# Reading a minibinder's interface with phage lambda protein D

The starting binder, a two-helix design of 81 residues, covered a patch of strands and neighbouring loops on bacteriophage lambda head decoration protein D. This surface mixed nonpolar side chains with charged groups and exposed backbone.

Target sequence: MSMNLTPEKFSYEPEYLLAGTDIRVTTAIKKAAATLKAGAPVKLDGSGKAAPVAKADGTTGLYGIATEDFKSGEDAVIYLTGEFFADHLALETGVTAASLEVAFRNIGIFLK

Starting binder: SDEAEMRRLQRRFRRRMRKIEKKLRKYKRQLKAAPGDSEEEKLKRRQYRAILRAYEAMRKNVIADFQARMQRILERIRQRQ

Predicted complex (target, then binder):
């Protein structure tokens, strides 16, 4: 277990308090269409099932962050809102936290 | 002054910790209040545990940030002596 908030010194300087301490954490349950790893950005597919965001998706259908590992077909618990560390995301190849940041913010997820 | 900065950090830290601890207590109570074995109850507990993990991570980060900022101030004081 690690308390390592990587040495991102500049992130500790903003005048406004990080909204994360006031952002309510909420969840939803969606059927997983594919394997989800804990911390994976999640999209909803055309049937409303949860899948990991891939490079080709861009931000289309972005829904939340997987709370745990889930197998395809399982009921997955997904974070909908809250403040999360960008470096703790389980990103598919070619996906960056920066590419998702604005879309996440628009749905109530704030990356730090 | 460094002393004023330390007091501001301490007040901010206490305020942030109180908010986080309130959430932790709430969801720990909700987890205890739903002990059944139905699939709905199991999923609800899984949701509560996920929420608790998020607030526990926030608590760890608030503590680490506070410690890092206080250490920098204490180092400045030490270097002036």
């Amino acid at each position: 277990m690690s308390m390592n908030l990587t040495p991102e010194k500049f992130s500790y300087e903003p005048e406004y308090l990080l909204a994360g301490t006031d952002i309510r954490v909420t969840t939803a349950i969606k059927k997983a269409a594919a394997t989800l790893k804990a911390g994976a950005p999640v999209k909803l597919d055309g049937s409303g099932k949860a899948a990991p965001v891939a490079k080709a998706d861009g931000t289309t259908g972005l829904y939340g962050i997987a709370t745990e590992d889930f197998k395809s077909g399982e009921d997955a618990v997904i974070y909908l809102t809250g403040e999360f560390f960008a470096d703790h995301l389980a990103l598919e190849t070619g996906v960056t936290a920066a590419s998702l940041e604005v879309a996440f913010r628009n749905i109530g997820i704030f990356l730090k | 002054s460094d002393e004023a900065e330390m007091r501001r950090l301490q007040r901010r830290f206490r305020r942030r910790m109180r908010k986080i601890e309130k959430k932790l207590r709430k969801y720990k109570r909700q987890l205890k209040a739903a002990p059944g074995d139905s699939e709905e109850e199991k999923l609800k507990r899984r949701q509560y545990r996920a929420i608790l993990r998020a607030y526990e991570a926030m608590r760890k980060n608030v503590i680490a940030d506070f410690q890092a900022r206080m250490q920098r101030i204490l180092e400045r004081i030490r270097q002036r002596q």

The binder's second helix lay across target Thr27, Ile29, Val77 and Tyr79, while its first helix approached the loop bearing Thr21, Asp22 and Arg24. All structures here were predicted, and every verdict on binding was computed from them rather than measured.

Each mutant was compared with the parent sequence, meaning the best design up to that point. Swaps are always in the binder.

## 1. p.Ala50Lys, p.Arg53Gln and p.Ala54Val

In the second helix, Ala50 lay against target Thr67 and Tyr79, Arg53 bonded to Glu68 and the Thr67 backbone, and Ala54 touched Val25 and Tyr79. Predicted affinity fell sharply. No reliable binding mode emerged. Crowding at the alanine sites or loss of the Glu68 salt bridge could have been responsible.

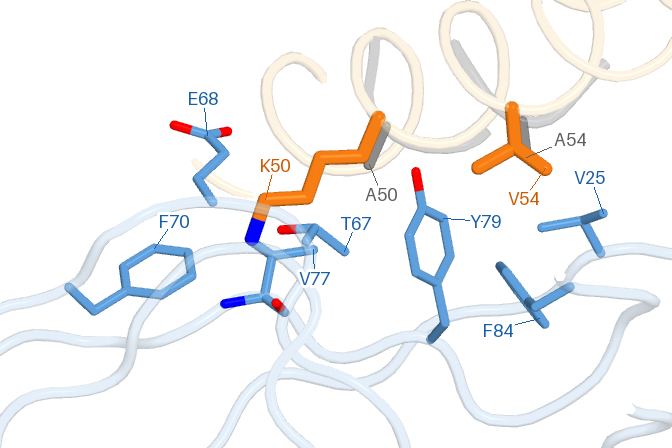
The swaps p.Ala54Val and p.Ala50Lys, overlaid on the parent's pose near target Val25, Thr67 and Tyr79, with old side chains gray, new ones orange and target residues blue. Only one of the repeated predictions is pictured each time, with dashes for its possible hydrogen bonds; the description keeps to bonds found in a majority of the models.

## 2. p.Leu43Met, p.Lys60Leu and p.Arg69Met

Leu43 rested on target Ile29 and Asp75, Lys60 had no consistent partner, and Arg69 grazed Glu13. The mutant was predicted to bind much worse and could not be placed with confidence. Methionine may have fitted less snugly than leucine, but the three effects could not be separated.

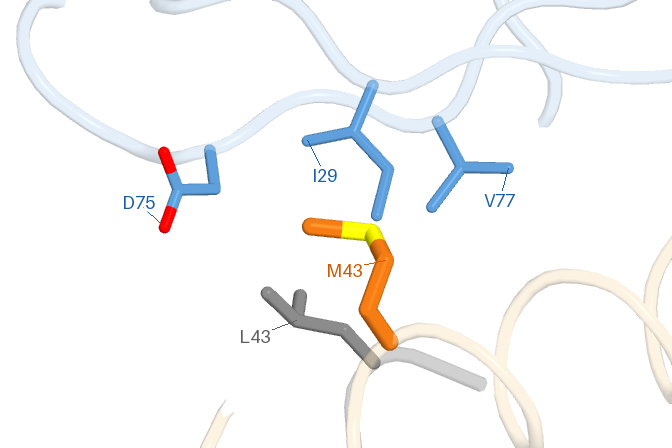
The swap p.Leu43Met, overlaid on the parent's pose beside target Ile29, Asp75 and Val77.

## 3. p.Gln47Leu, p.Tyr55Arg and p.Arg69Phe

Gln47 hydrogen-bonded to target Thr27 and touched Ile29 and Val77. Tyr55 lay on Val25 and bonded to its backbone, while Arg69 brushed Glu13. Together the swaps were predicted to be strongly deleterious, leaving the complex uncertain. Plausibly, leucine could not replace the glutamine's hydrogen bond, and arginine suited Val25 less than a ring did.

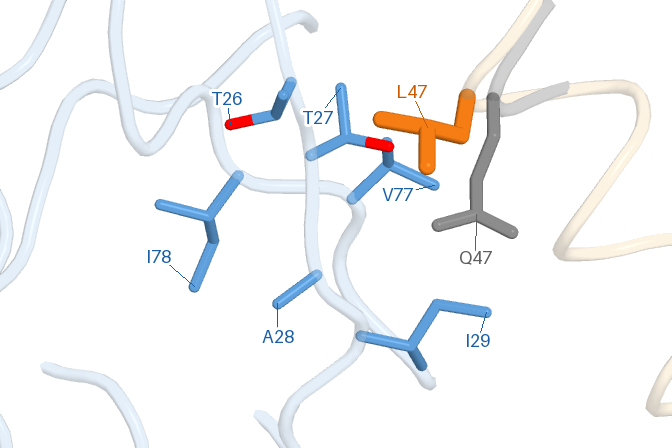
The swap p.Gln47Leu, overlaid on the parent's pose near target Thr27, Ile29 and Val77.

## 4. p.Asn61Asp

Asn61, midway along the second helix, leaned on target Phe85. With this single swap, predicted affinity rose greatly, and the mutant became the parent sequence.

The binder shifted, bringing Asp61 against target Tyr16 and Tyr55 against Leu18. Arg46 gave up Glu68 and Phe70 and bonded to the backbone of Asp75. Aspartate is nearly the same shape as asparagine, so its charge probably favored the new position.

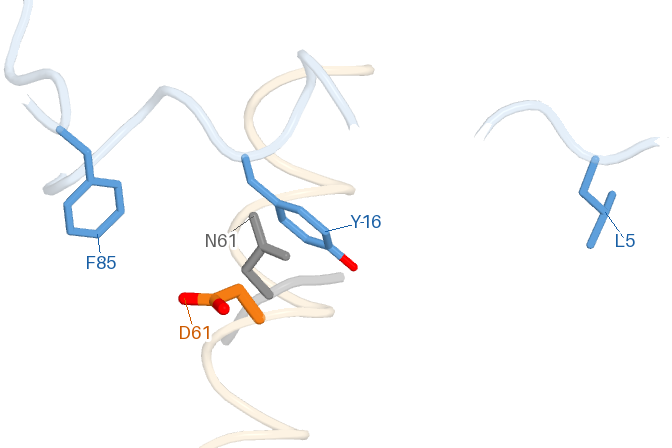
The swap p.Asn61Asp with target Leu5, Tyr16 and Phe85.

## 5. p.Ala54Thr

Ala54 now sat against target Leu18 and Tyr79. The threonine mutant came out behind in the prediction and was set aside. Thr54 kept both neighbours and added a hydrogen bond to Tyr79, while binder Met58 reached Leu18. These gains did not explain the decline, a reminder that extra contacts need not improve a design.

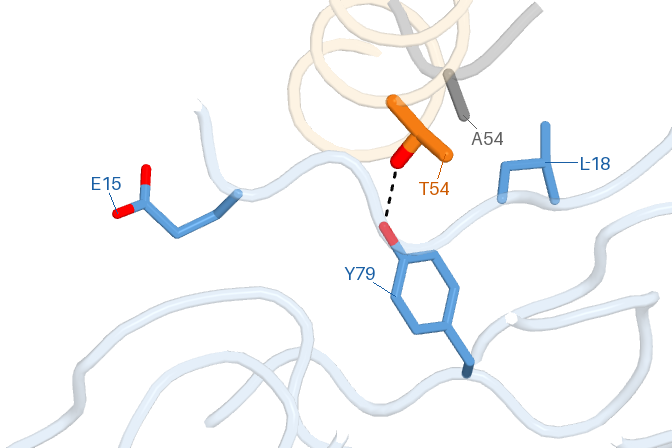
The swap p.Ala54Thr with target Glu15, Leu18 and Tyr79.

## 6. p.Arg46Lys, p.Ile51Tyr and p.Lys60Phe

Arg46 bonded to the backbone of target Asp75, Ile51 covered Val25 and Thr27, and Lys60 just reached Tyr16. By the model, this mutant was far less likely to bind, and it had no dependable pose. Tyrosine may have been too bulky over the strand, or lysine a poor substitute for arginine's broad hydrogen-bonding group.

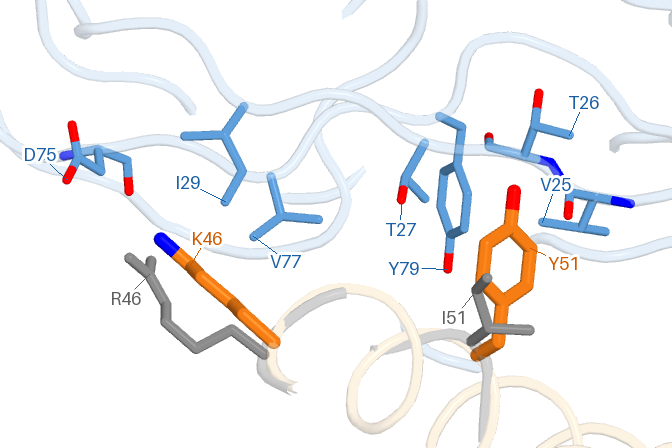
The swaps p.Ile51Tyr and p.Arg46Lys, overlaid on the parent's pose near target Val25, Thr27 and Asp75.

## 7. p.Ala54Thr, p.Met58Leu and p.Asp65Glu

Ala54 touched target Leu18 and Tyr79, Met58 lay over Gly20 and Thr21, and Asp65 had no regular contact. The combination was predicted to bind better, and all three swaps were carried forward.

Thr54 again hydrogen-bonded to Tyr79, Leu58 settled on Leu18 and Gly20, and the longer Glu65 reached Tyr12. Since threonine alone had lowered predicted affinity, the gain presumably depended on one or both of its companions.

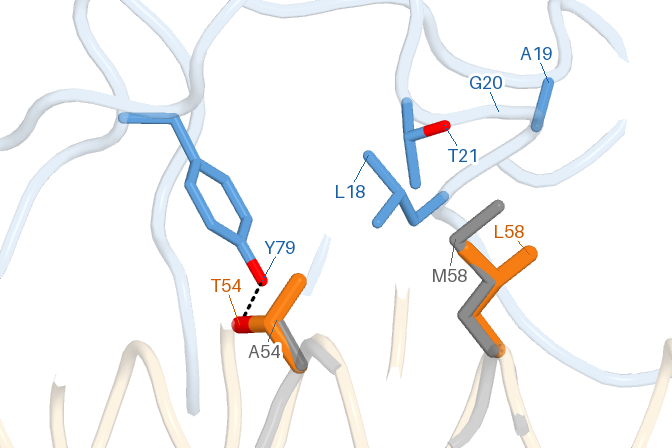
The swaps p.Met58Leu and p.Ala54Thr near target Leu18, Gly20 and Tyr79, with the old binder overlaid on the new pose.

## 8. p.Leu58Ala

Leu58 covered target Leu18 and Gly20. Shortening it caused a steep fall in predicted affinity. Ala58 made no lasting contact, and the binder moved, with Arg46 returning to Glu68 and Phe70. A sizeable nonpolar side chain here apparently helped hold the helix against the target loop.

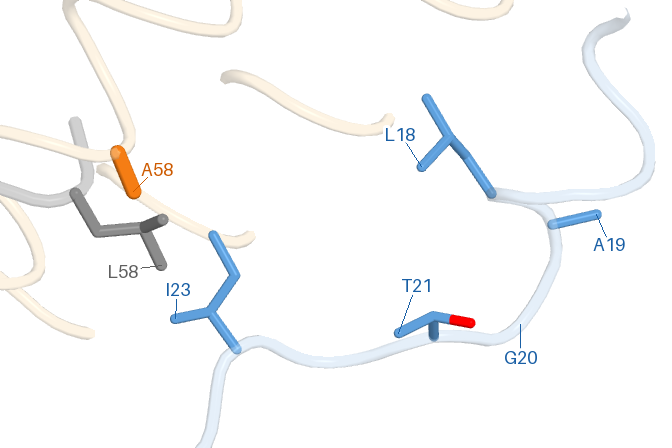
The swap p.Leu58Ala with target Leu18, Gly20 and Thr21.

## 9. p.Thr54Val

Thr54 touched target Leu18 and Tyr79 and hydrogen-bonded to the latter. Valine was predicted to be highly deleterious. It contacted Tyr16, Leu18, Val25 and Tyr79 in a displaced pose, but without the hydrogen bond. Perhaps a branched side chain was tolerated here only with a hydroxyl to offset its bulk, which the smaller alanine had not needed.

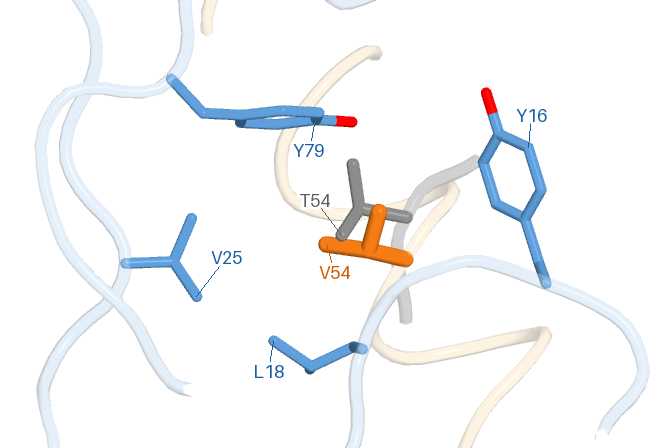
The swap p.Thr54Val with target Tyr16, Leu18, Val25 and Tyr79.

## 10. p.Arg46His, p.Ala68Lys and p.Arg78Tyr

Arg46 formed a salt bridge with target Glu74, bonded to the Asp75 backbone and touched Val77. Ala68 skimmed Phe10 and Tyr12, and Arg78 had no stable partner. The mutant finished far behind in the prediction.

It bound differently in the model, with His46 on Leu18 and Thr21 and neither Lys68 nor Tyr78 engaged. Losing arginine's reach and charge was a likely cause, though not an isolated one.

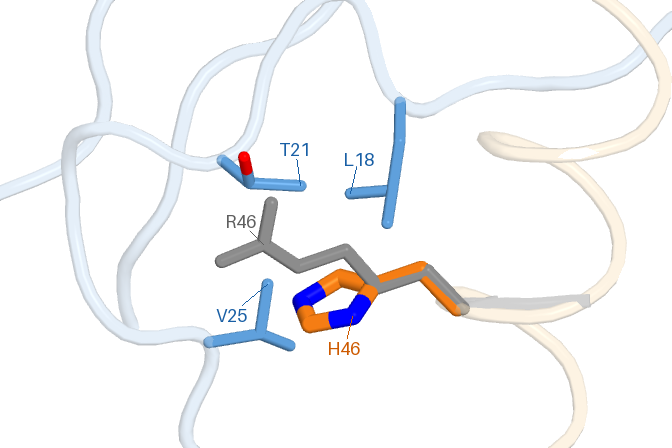
The swap p.Arg46His near target Leu18, Thr21 and Val25, with the old binder overlaid on the new pose.

## 11. p.Ala57Val, p.Leu58Arg and p.Asp61Arg

Ala57 touched target Tyr16, and Leu58 touched Leu18 and Gly20. Asp61 nestled against Pro14 and Tyr16, hydrogen-bonding to Tyr12 through its own backbone and to the backbone of Glu15 and Tyr16. Predicted affinity dropped heavily.

The binder slid, putting Val57 on Phe85, Arg58 with Glu83, and Arg61 with Phe85, Asp87 and His88. The new salt bridges apparently could not make up for the abandoned loop contacts.

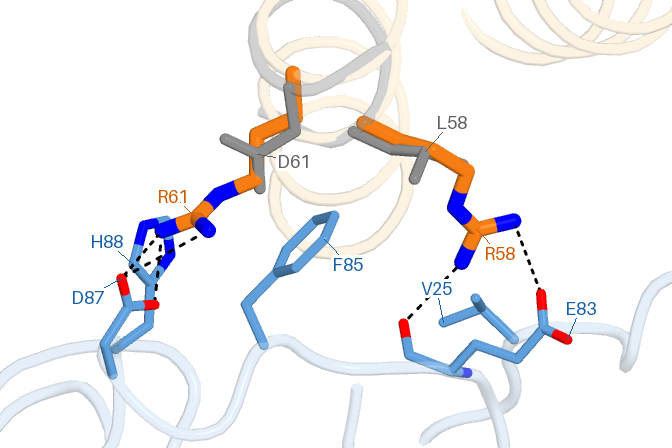
The swaps p.Asp61Arg and p.Leu58Arg near target Glu83, Phe85, Asp87 and His88, with the old binder overlaid on the new pose.

## 12. p.Arg46Gln, p.Asp61Leu and p.Glu65Asp

Arg46 engaged target Glu74, Asp75 and Val77, Asp61 held the loop from Tyr12 to Tyr16, and Glu65 lay on Tyr12. The model rated this mutant much less likely to bind and found no convincing placement. Polar anchors at well-separated sites had changed together, which probably mattered, though no single swap could be blamed.

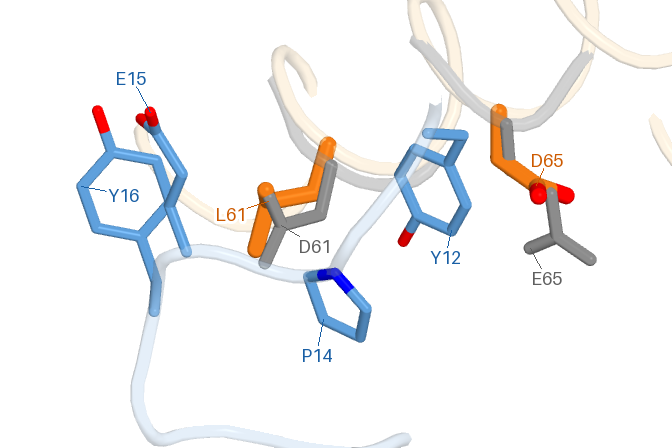
The swaps p.Asp61Leu and p.Glu65Asp, overlaid on the parent's pose near target Tyr12, Pro14, Glu15 and Tyr16.

## 13. p.Ala64Gln

Ala64 faced the ring of target Tyr12. With glutamine there, the binder was predicted to bind worse. Gln64 still touched Tyr12, so the contacts gave no clear explanation, although a small side chain may have fitted more easily.

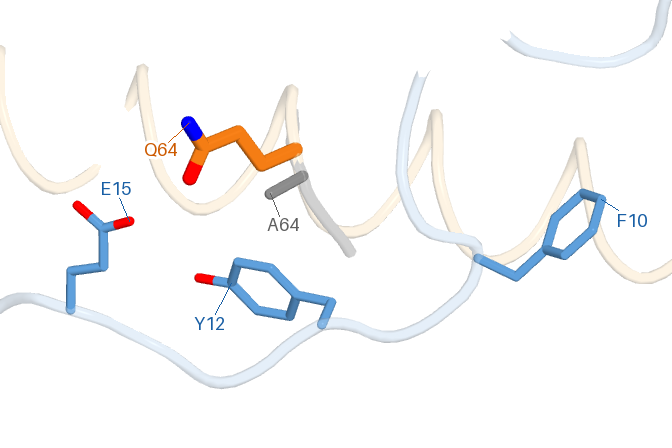
The swap p.Ala64Gln with target Phe10, Tyr12 and Glu15.

## 14. p.Asp61Asn, p.Phe66Trp and p.Gln71Met

Asp61 bonded to the target loop around Glu15 and Tyr16, Phe66 had no persistent contact, and Gln71 rested on Phe10. A large fall in predicted affinity followed.

In the shifted complex, Asn61 touched only Tyr16, without the hydrogen bonds, and neither Trp66 nor Met71 found a partner. This agreed with mutant 4 in suggesting that the carboxylate mattered, although the other swaps may have contributed.

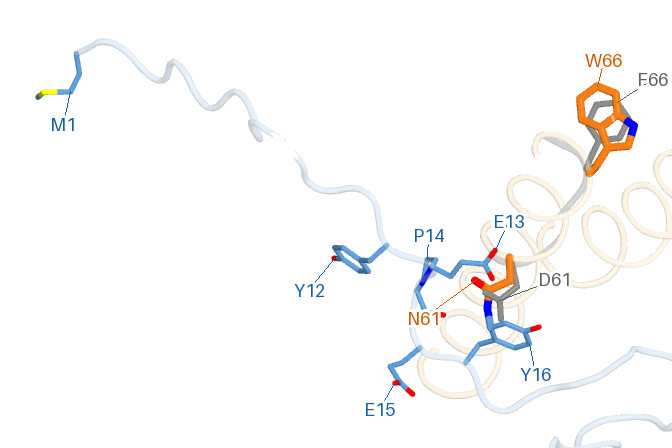
The swaps p.Asp61Asn and p.Phe66Trp with target Tyr12, Pro14, Glu15 and Tyr16.

## 15. p.Lys22Ala, p.Lys23Leu and p.Lys26Glu

These lysines belonged to the first helix. Lys23 grazed target Arg24, and the other two had no steady partner. The set was predicted to be beneficial and became the new parent sequence.

Leu23 rested on Thr21, Glu26 formed a salt bridge with Arg24, and binder Tyr27 gained a hydrogen bond to that arginine. Ala22 remained uninvolved. Replacing positive charge near Arg24 with an acid and nonpolar groups probably helped, but the credit belonged to the set.

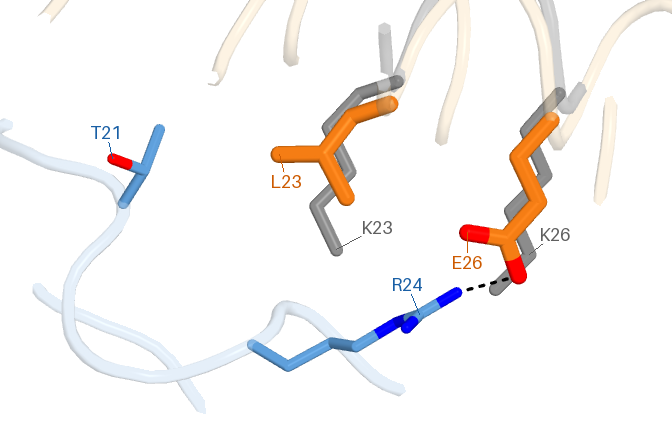
The swaps p.Lys23Leu and p.Lys26Glu with target Thr21 and Arg24.

## 16. p.Lys60Glu

Lys60 lay along target Tyr16. Reversing its charge was predicted to be neutral, so lysine stayed. Glu60 kept the contact and added a hydrogen bond to Tyr16. Both side chains can rest their carbon stems on a ring, which may be why the charge mattered little.

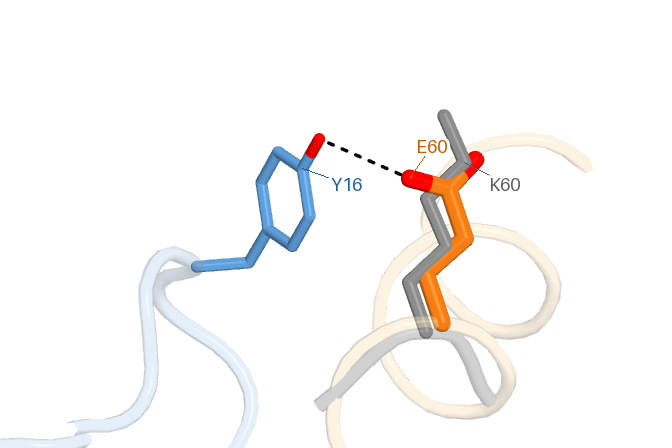
The swap p.Lys60Glu with target Tyr16.

## 17. p.Glu39Lys, p.Tyr55Phe and p.Asp61Leu

Glu39 sat near the like-charged target Asp75. Tyr55 covered Leu18, Thr21 and Val25 and bonded to the Val25 backbone, while Asp61 gripped the loop from Tyr12 to Tyr16. This mutant came out far behind in the prediction.

The pose moved, and Lys39 met another like charge, target Lys31. Phe55 kept its packing but lacked the hydrogen bond, and Leu61 went to Thr6 and Phe85. The lost polar anchors were the likeliest explanation.

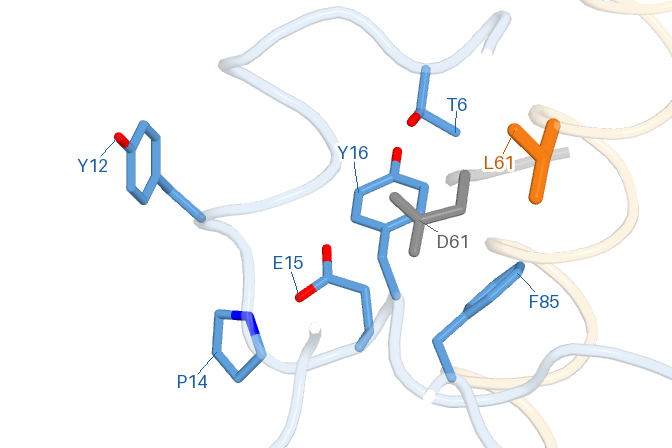
The swap p.Asp61Leu with target Thr6, Tyr12, Tyr16 and Phe85.

## 18. p.Glu26Asp

Glu26 formed a salt bridge with target Arg24. Predicted affinity was essentially unchanged with aspartate, and the parent sequence was retained. Asp26 made the same bridge, suggesting that the flexible arginine could meet an acid of either length.

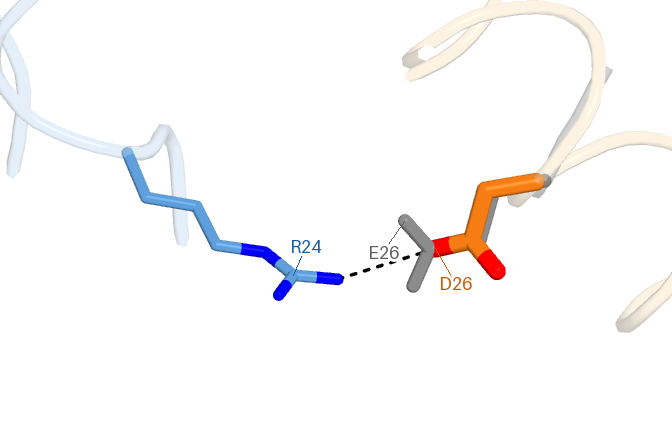
The swap p.Glu26Asp with target Arg24.

## The resulting design

The best design was mutant 15, which was predicted to bind far better than the start and had a confidently modelled interface. It carried p.Lys22Ala, p.Lys23Leu, p.Lys26Glu, p.Ala54Thr, p.Met58Leu, p.Asn61Asp and p.Asp65Glu.

Final binder: SDEAEMRRLQRRFRRRMRKIEALLREYKRQLKAAPGDSEEEKLKRRQYRAILRTYEALRKDVIAEFQARMQRILERIRQRQ

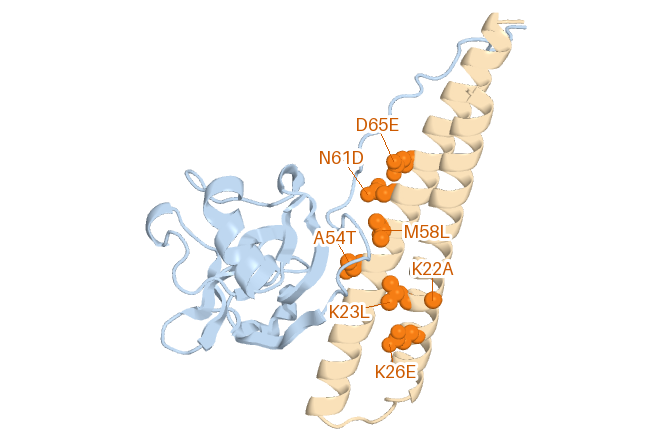
The whole final complex, with the target pale blue, the binder pale orange and side chains that differ from the start shown as orange spheres.

## What this target wants from a binder

The predictions most clearly favored aspartate at binder position 61, bonding to the target backbone at Glu15 and Tyr16, and a sizeable nonpolar residue such as leucine at 58, over Leu18 and Gly20. They preferred alanine to glutamine at 64, against Tyr12. Position 54, beside Tyr79, suited alanine or, in the company of Leu58 and Glu65, threonine.

Near target Arg24, the model favored a first helix with fewer lysines, leucine at 23 and either acid at 26. Position 60 accepted lysine or glutamate. Binder Arg46 at Asp75, Gln47 and Ile51 at Thr27, and Tyr55 at Val25 also carried the modelled interface and seemed worth keeping, although they were changed only alongside other residues.

The predictions argued against valine at 54, shrinking position 58, adding bulk at 64 and removing the carboxylate at 61. New contacts were a poor trade whenever they came with leaving the target loop that runs from Tyr12 to Gly20.